Student: The target is the Phage-Barnase-EndoU-ColicinE5/D-RelE like nuclease 3 domain-containing protein from Paenibacillus.

Its sequence is: MTSDRVIIGRVTEEVLSMLSLSYGEKEIVLWKDRIKYLDKHRADFSSDEAFEKHIKLIPQIIEKPDYVGLHPKGDSIQYIKRIDELMLVAVRISNNKNWAFRSSYPISQETFDTYIASGSVKRVDEDS

The starting nanobody, numbered sequentially along its chain like the target, is: EVQLVESGGGLVQAGGSLRLSCVASGITIGNYFMAWYRQPPGNERDWVATIDGSNTYYADSVKGRFTVSRDNAKNTLYLQMNSLEPEDTATYYCWDVRNNIWGQGTLVTVSS

Structure prediction before any mutation:
Amino acid sequence: MTSDRVIIGRVTEEVLSMLSLSYGEKEIVLWKDRIKYLDKHRADFSSDEAFEKHIKLIPQIIEKPDYVGLHPKGDSIQYIKRIDELMLVAVRISNNKNWAFRSSYPISQETFDTYIASGSVKRVDEDS
Amino acid sequence: EVQLVESGGGLVQAGGSLRLSCVASGITIGNYFMAWYRQPPGNERDWVATIDGSNTYYADSVKGRFTVSRDNAKNTLYLQMNSLEPEDTATYYCWDVRNNIWGQGTLVTVSS
């Protein structure tokens, strides 16, 4: 009976426009069973404290990303922000009323530089 | 109204080649994100290739054999398929991610 999901943010008109997507704004839901799936990325962080800190900041990454992009498959939006680490948040694109949180993990500077060089992610201006 | 129409599918022997076309109307393909997917008989659609601006991306299973390209004068997306294998048998679809529009598909059958 208890809700199995939490709303963690919104795909805004600004982000949709930057990615040339013709959808209306979408709320982003985190299904509670995905939280345990995120634990597989715990070892990617320098400590358990770093992991917990960054997971709590997922909504902030969505709200004020440094970069956004489309995955090459076209099926998710990637949000990137530097906290202590460069963090990526992936949100699944669908025909559903709400879009779903897919995954989040840190990325290396080398991986990020590749995304920038290829043009697969775009910088979000500080005040648009 | 946006429409995508694929063509160029057919029966080909393993090792052969085909070029698929996807003609767009109601939208300009331009430099925008366009993708090819395929659906093998009885299976889900699988990603094949993407073109976005001047960048191209390929599934590991087709890398080196397939080439995605476009011709803006003809408003057409292409998929050149070389060294075809029986596992490439599928209905091939082009996809406009912006408007979430799929074509009707074109069947490719690769015989051994």

Tutor: All structures and outcomes here are computed rather than measured, with each effect judged by comparing how the predicted interfaces score.

Student: What does the binder change Tyr57→Asn do?

Tutor: Tyr57, in CDR2, rests against the target's Pro72. The variant ranks lower than the parent sequence, meaning the best design so far. Asn57 still meets the proline, but probably covers it less well than an aromatic ring. Elsewhere, binder Trp95 gains contact with target Asp75, and binder Arg98 comes off target Ser20.

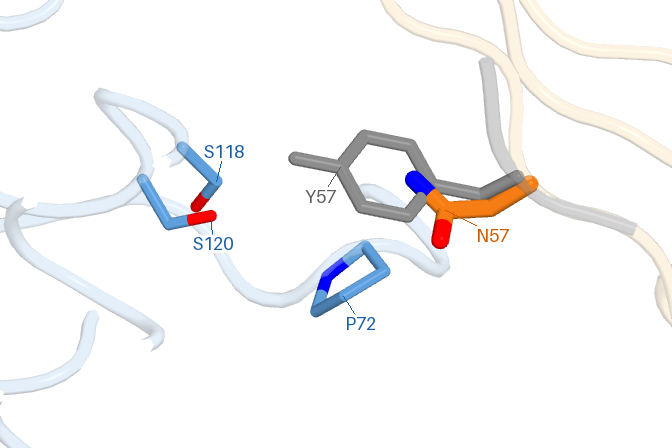
Tyr57→Asn beside target Pro72, Ser118 and Ser120, with the old side chain gray, the new one orange and target residues blue. These views use one predicted model apiece and draw its polar contacts as dashes; only those that persist from model to model count as bonds in the text.

Student: And Arg98→Leu, in CDR3?

Tutor: Arg98 lies against target Ser20 and hydrogen-bonds through its backbone to target Ser22. With leucine, the design scores far below the parent sequence and has no reliable placement on the target. Leucine has the same backbone groups, so the trouble may be a branched hydrocarbon beside these polar serines.

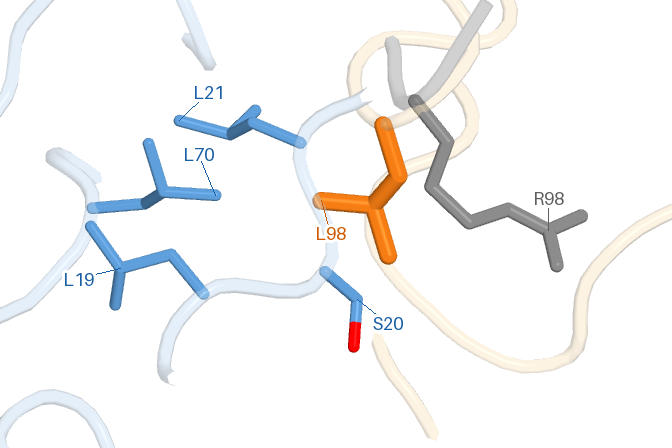
Arg98→Leu near target Leu19, Ser20, Leu21 and Leu70.

Student: What about Phe33→Ile + Asn100→Val?

Tutor: Phe33, in CDR1, covers the target's Leu70, Pro72 and Gly74. Asn100, in CDR3, touches target Tyr23 and hydrogen-bonds to target Asn95. The modelled interaction gets much weaker, and the new contacts are uncertain. Valine's side chain cannot hydrogen-bond and isoleucine lacks a broad ring, so either could contribute.

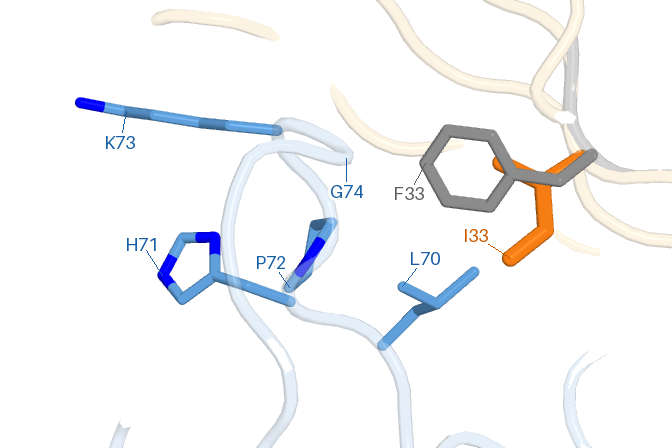
Phe33→Ile laid onto the parent's pose, with target Leu70 through Gly74.

Student: How does Tyr57→Ala fare?

Tutor: This removes the ring lying on target Pro72, and the design ranks lower. Alanine's methyl group only grazes the proline, which suggests that it is too small for the site.

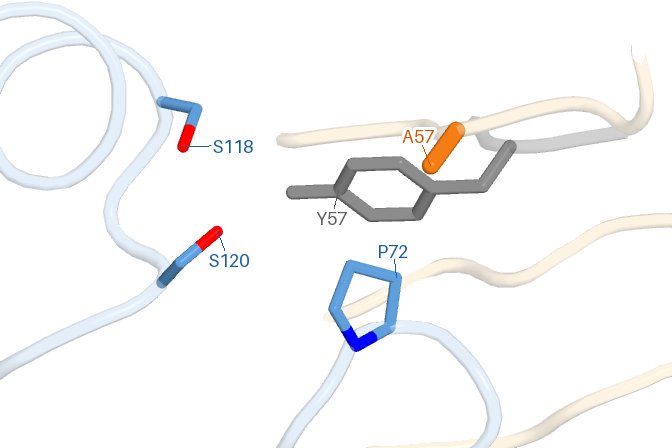
Tyr57→Ala with target Pro72, Ser118 and Ser120.

Student: And Tyr57→Val?

Tutor: The same contact with target Pro72 is at stake. This step scores far below the parent sequence. Valine still reaches the proline, but binder Asn55 loses its hydrogen bond to the backbone of target Ser118. A side chain that branches so close to the backbone may shift the neighbouring part of CDR2.

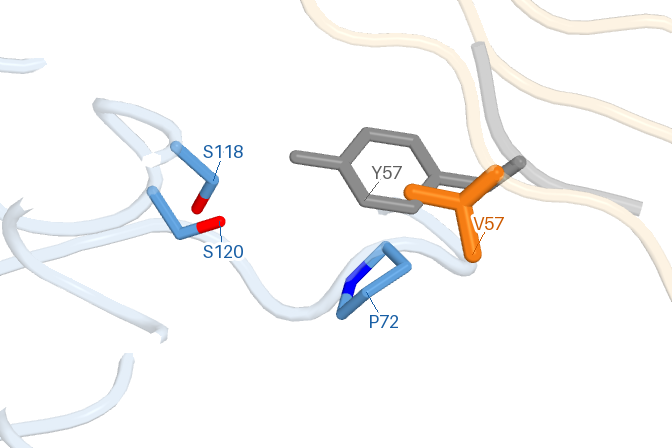
Tyr57→Val beside target Pro72, Ser118 and Ser120.

Student: What happens with Tyr32→Leu + Phe33→Pro?

Tutor: In CDR1, Tyr32 touches target Ser20, while Phe33 spans target Leu70, Pro72 and Gly74. The pair ranks far lower, and the prediction settles on no clear complex. Both aromatic rings are gone, and proline restricts the backbone, possibly reshaping the loop. These effects cannot be separated here.

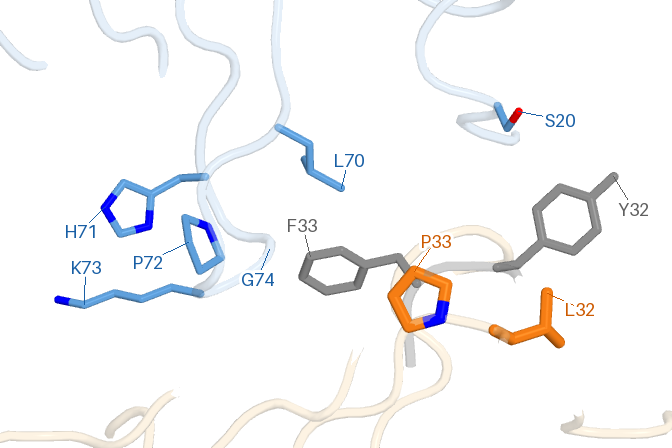
Tyr32→Leu + Phe33→Pro with target Ser20 and Leu70 through Gly74.

Student: What does Tyr57→Glu give?

Tutor: It trades the ring on target Pro72 for a negatively charged side chain. The modelled interaction becomes much weaker, with no trustworthy arrangement to inspect. A carboxylate is costly to pull out of water, and the proline's nonpolar ring probably offers little in return.

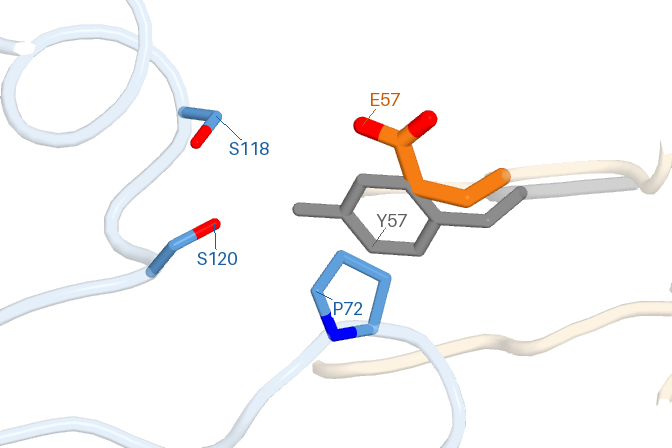
Tyr57→Glu near target Pro72, Ser118 and Ser120.

Student: And Tyr57→Trp + Val97→Glu + Arg98→Met?

Tutor: Tyr57 sits on target Pro72, Val97 of CDR3 touches target Leu21 and Gly74, and Arg98 engages target Ser20 and Ser22. Together the changes score far below the parent sequence, leaving the binder's position in doubt. Putting a charge into valine's nonpolar contact is one plausible cause, though the bulkier ring or the methionine could also matter.

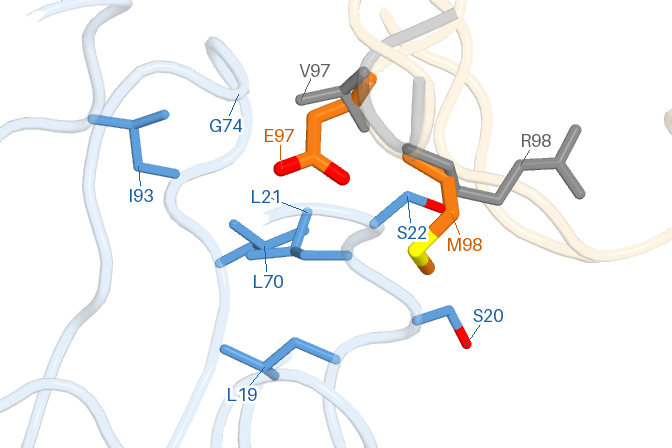
Val97→Glu + Arg98→Met laid onto the parent's pose, near target Ser20, Leu21, Ser22 and Gly74.

Student: What about Asn100→Ser?

Tutor: Asn100 contacts target Tyr23 and hydrogen-bonds to target Asn95. Serine ranks lower, although it keeps both contacts. Binder Asn99 loses its hydrogen bond to target Ser22, while new ones link binder Trp47 to target Pro72 and binder Val97 to target Tyr23. That mixed exchange does not clearly explain the drop.

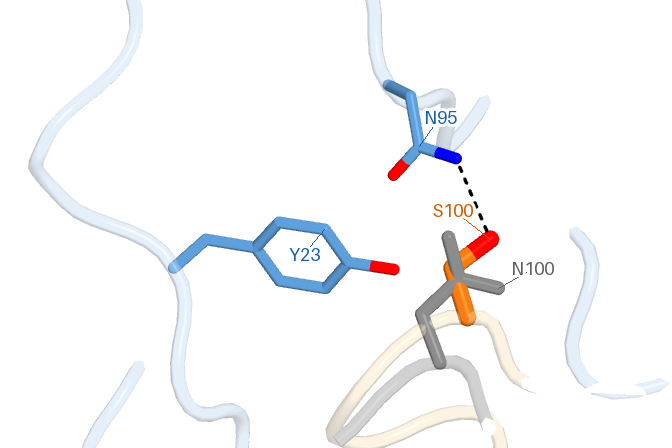
Asn100→Ser with target Tyr23 and Asn95.

Student: How does Thr50→Tyr + Asn55→Tyr + Asn100→Phe do?

Tutor: In CDR2, Thr50 and Asn55 hydrogen-bond to the target backbone at Pro72 and Ser118 respectively, and binder Asn100 meets target Tyr23 and Asn95. The modelled interaction gets far weaker, and no dependable complex emerges. Large rings in place of small polar groups may crowd the interface and break its hydrogen bonds.

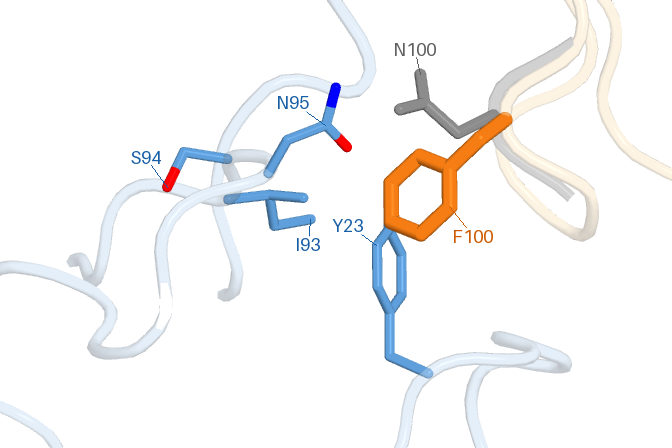
Asn100→Phe laid onto the parent's pose, beside target Tyr23, Ile93, Ser94 and Asn95.

Student: And Phe33→His + Arg98→Trp?

Tutor: Phe33 lies over target Leu70, Pro72 and Gly74, and Arg98 runs along target Ser20 and Ser22. This variant ranks far lower, with a placement too uncertain to read contacts from. Tryptophan may fit poorly by the serines, or histidine may be a poor substitute for the nonpolar ring.

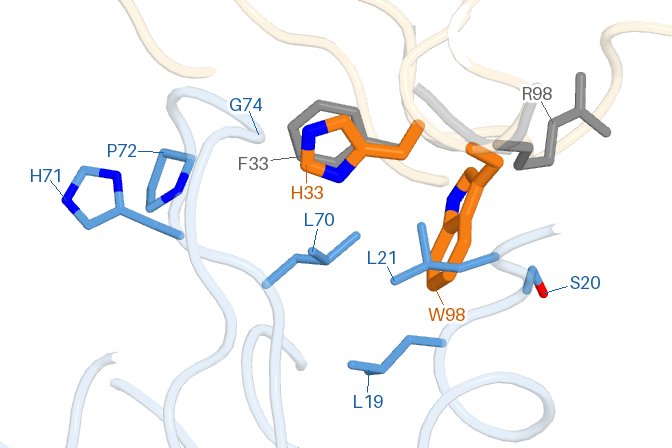
Phe33→His + Arg98→Trp laid onto the parent's pose, near target Ser20, Leu70, Pro72 and Gly74.

Student: What comes of Phe33→Ile + Tyr57→Ile + Asn99→Tyr?

Tutor: Both old rings touch target Pro72, with Phe33 also on target Leu70 and Gly74, and Asn99 of CDR3 hydrogen-bonds to target Ser22. The result scores below the parent sequence. Ile33 keeps only Leu70, Ile57 meets target Pro72 and Lys73, and Tyr99 leans on Ser22 without the bond.

Nearby, binder Thr50 moves its hydrogen bond from Pro72 to Lys73. In the binder's framework, Tyr37 loses its bond to Lys73 and Trp47 comes off Pro72. The binder seems to sit differently on this target loop, and the new contacts apparently do not compensate.

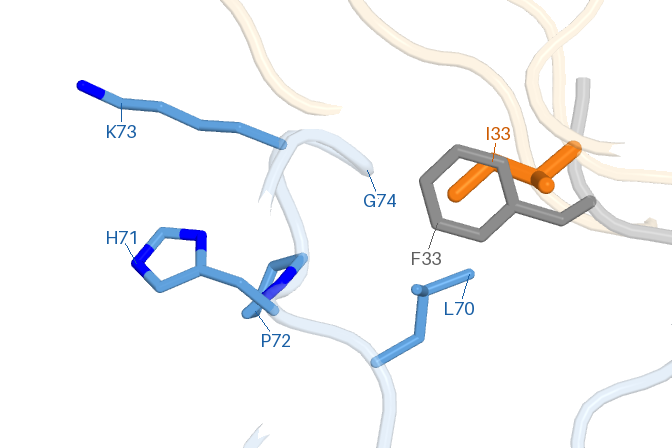
Phe33→Ile with target Leu70 through Gly74.

Student: What about Tyr32→Ile?

Tutor: Tyr32 touches target Ser20. The variant ranks about level with the parent sequence, which remains the starting design. Ile32 makes no lasting contact with the target, so the tyrosine's contact probably contributes little.

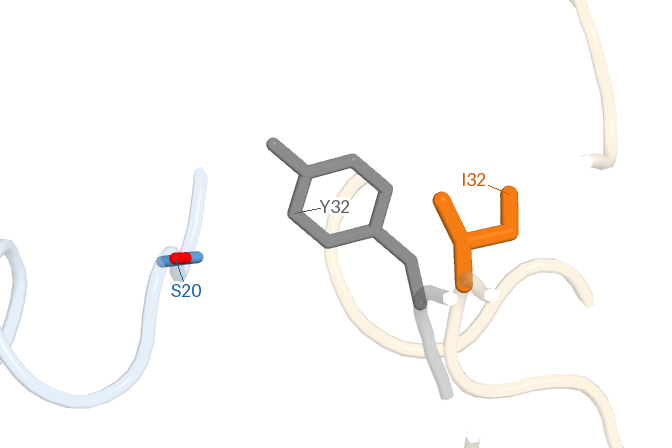
Tyr32→Ile beside target Ser20.

Student: And Tyr57→Phe?

Tutor: This takes the hydroxyl off the ring resting on target Pro72. The modelled interaction gets stronger, and the variant becomes the parent sequence. Phe57 keeps the proline and also touches target Ser118 and Ser120, while binder Trp47 gains a hydrogen bond to the Pro72 backbone. Without the hydroxyl, the ring can probably settle more closely, while keeping the flat face that asparagine, alanine, valine and glutamate lack.

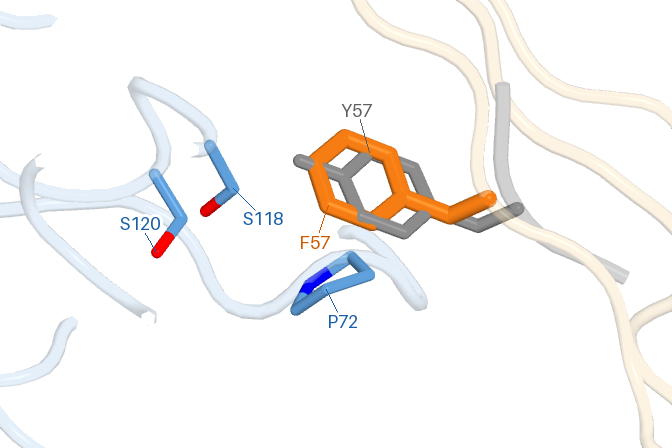
Tyr57→Phe with target Pro72, Ser118 and Ser120.

Student: What does Phe33→Arg + Val97→Ile + Arg98→Asn do?

Tutor: In this parent, Phe33 covers target Leu70, Pro72 and Gly74, Val97 touches that same glycine, and Arg98 engages target Ser20 and Ser22. The step ranks higher, and all three changes are carried forward.

Arg33 keeps Leu70 and hydrogen-bonds to the backbone of target Leu19, although it comes near the like charge of target Lys122. Ile97 and Asn98 preserve their predecessors' contacts. Among other shifts, binder Thr50 now presses on Pro72, Trp47 loses its recent bond, and binder Asn100 trades target Asn95 for Tyr23. Arginine's long stem and hydrogen-bonding tip may suit the site, but no single change can be credited.

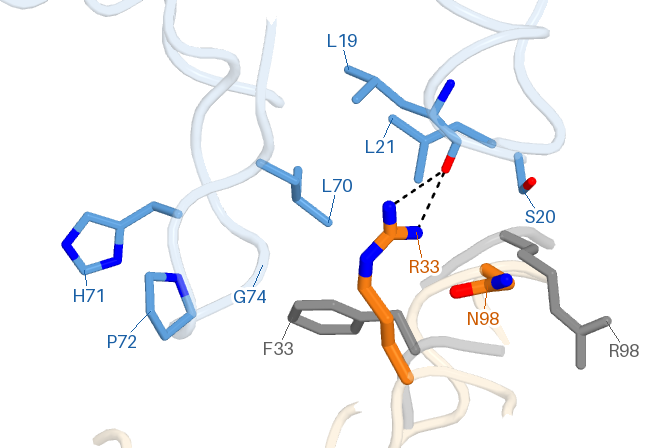
Phe33→Arg + Arg98→Asn near target Leu19, Ser20, Leu70 and Pro72.

Student: How about Ile29→Tyr + Asp52→Gln?

Tutor: Neither Ile29 in CDR1 nor Asp52 in CDR2 has a consistent target contact. The pair scores above the parent sequence and is kept. Tyr29 still has no steady partner, but Gln52 hydrogen-bonds to the backbone of target Gly119. Binder Asn98 adds a bond to the backbone of target Ser20, binder Asn99 loses its bond to target Ser22, and binder Arg33 is no longer close to target Lys122. Glutamine's longer reach is a plausible explanation, though an indirect effect of Tyr29 remains possible.

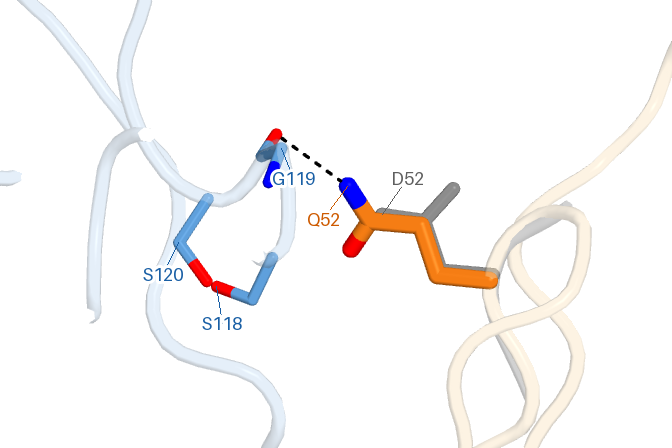
Asp52→Gln beside target Ser118, Gly119 and Ser120.

Student: And Thr50→Met + Phe57→Leu?

Tutor: Thr50 touches target Pro72 and bonds to its backbone, while Phe57 lies on that proline and target Ser118. The modelled interaction gets much weaker, and the geometry is unresolved. Methionine lacks threonine's hydroxyl and leucine lacks the ring, so the hold on the proline may suffer from either side.

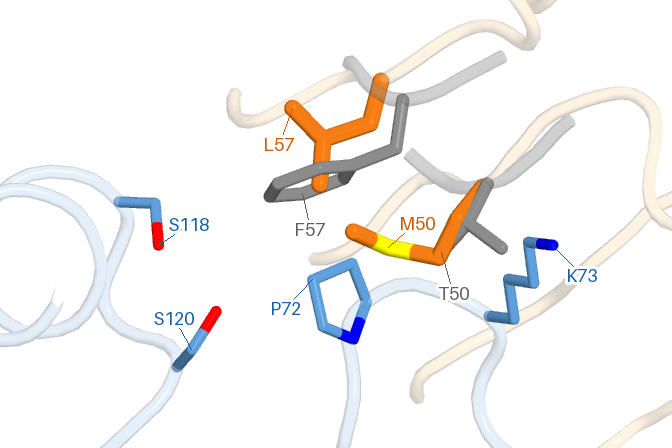
Thr50→Met + Phe57→Leu with target Pro72, Lys73, Ser118 and Ser120.

Student: What happens with Arg33→Phe + Asn98→Arg + Asn100→Gly?

Tutor: Arg33 bonds to target Leu19 and touches target Leu70, Asn98 bonds to target Ser20 and Ser22, and Asn100 rests on target Tyr23. This design ranks far lower and cannot be placed with confidence. The two reversions may cost hydrogen bonds to the target backbone, while glycine removes a side chain and could loosen CDR3. Their shares are unknown.

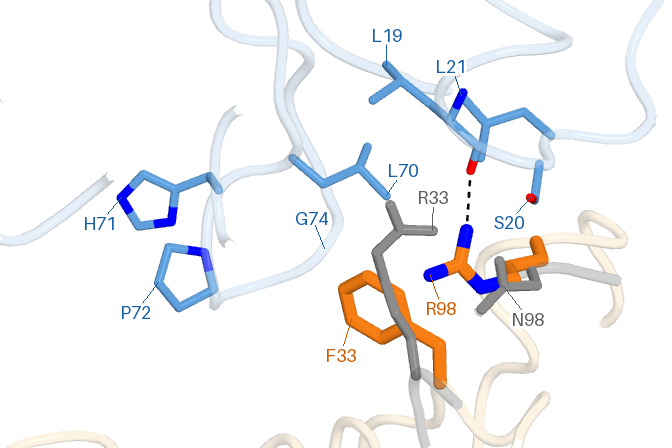
Arg33→Phe + Asn98→Arg near target Leu19, Ser20, Leu70 and Pro72.

Student: Which design is best overall?

Tutor: The one carrying Ile29→Tyr + Phe33→Arg + Asp52→Gln + Tyr57→Phe + Val97→Ile + Arg98→Asn. It ranks far higher than the start, and its interface is predicted with confidence.

Its sequence is: EVQLVESGGGLVQAGGSLRLSCVASGITYGNYRMAWYRQPPGNERDWVATIQGSNTFYADSVKGRFTVSRDNAKNTLYLQMNSLEPEDTATYYCWDINNNIWGQGTLVTVSS

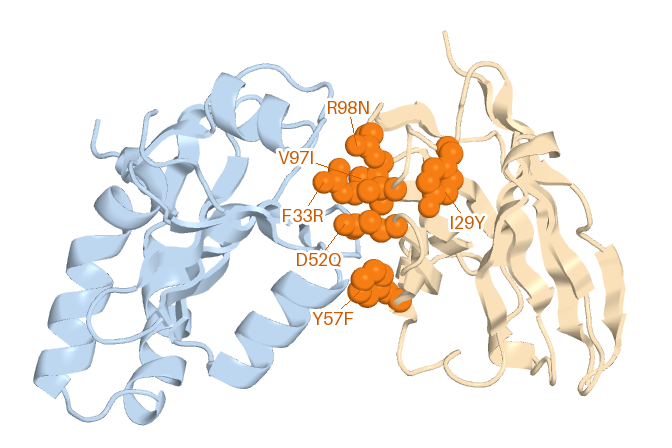
The whole final complex, with the target pale blue, the binder pale orange and side chains that differ from the start as orange spheres.

Student: So what does this target want from a binder?

Tutor: The predictions favor close packing around the target's loop from Pro72 to Gly74, supported by hydrogen bonds to exposed target backbone. On the binder, Phe57 and Thr50 hold the proline, Tyr37 and Trp47 meet the lysine, and Trp95 and Ile97 cover the glycine. The clearest preference is phenylalanine at position 57, where the smaller or charged replacements tested alone all rank below tyrosine.

Around that core, the predictions favor polar binder side chains that reach the target's backbone: Arg33 to Leu19, Asn98 to Ser20, Asn55 to Ser118 and Gln52 to Gly119. Binder Asn98 also pairs its backbone with target Ser22, and binder Asn100 rests on target Tyr23. Support for Arg33, Gln52, Ile97 and Asn98 comes only from combined changes.

In the binder, the predictions argue against losing the ring at 57, and against leucine at 98 or serine at 100. More tentatively, because those changes come in groups, they disfavor proline at 33, a negative charge at 97, and bulky replacements for the small polar residues at 50, 55 and 100.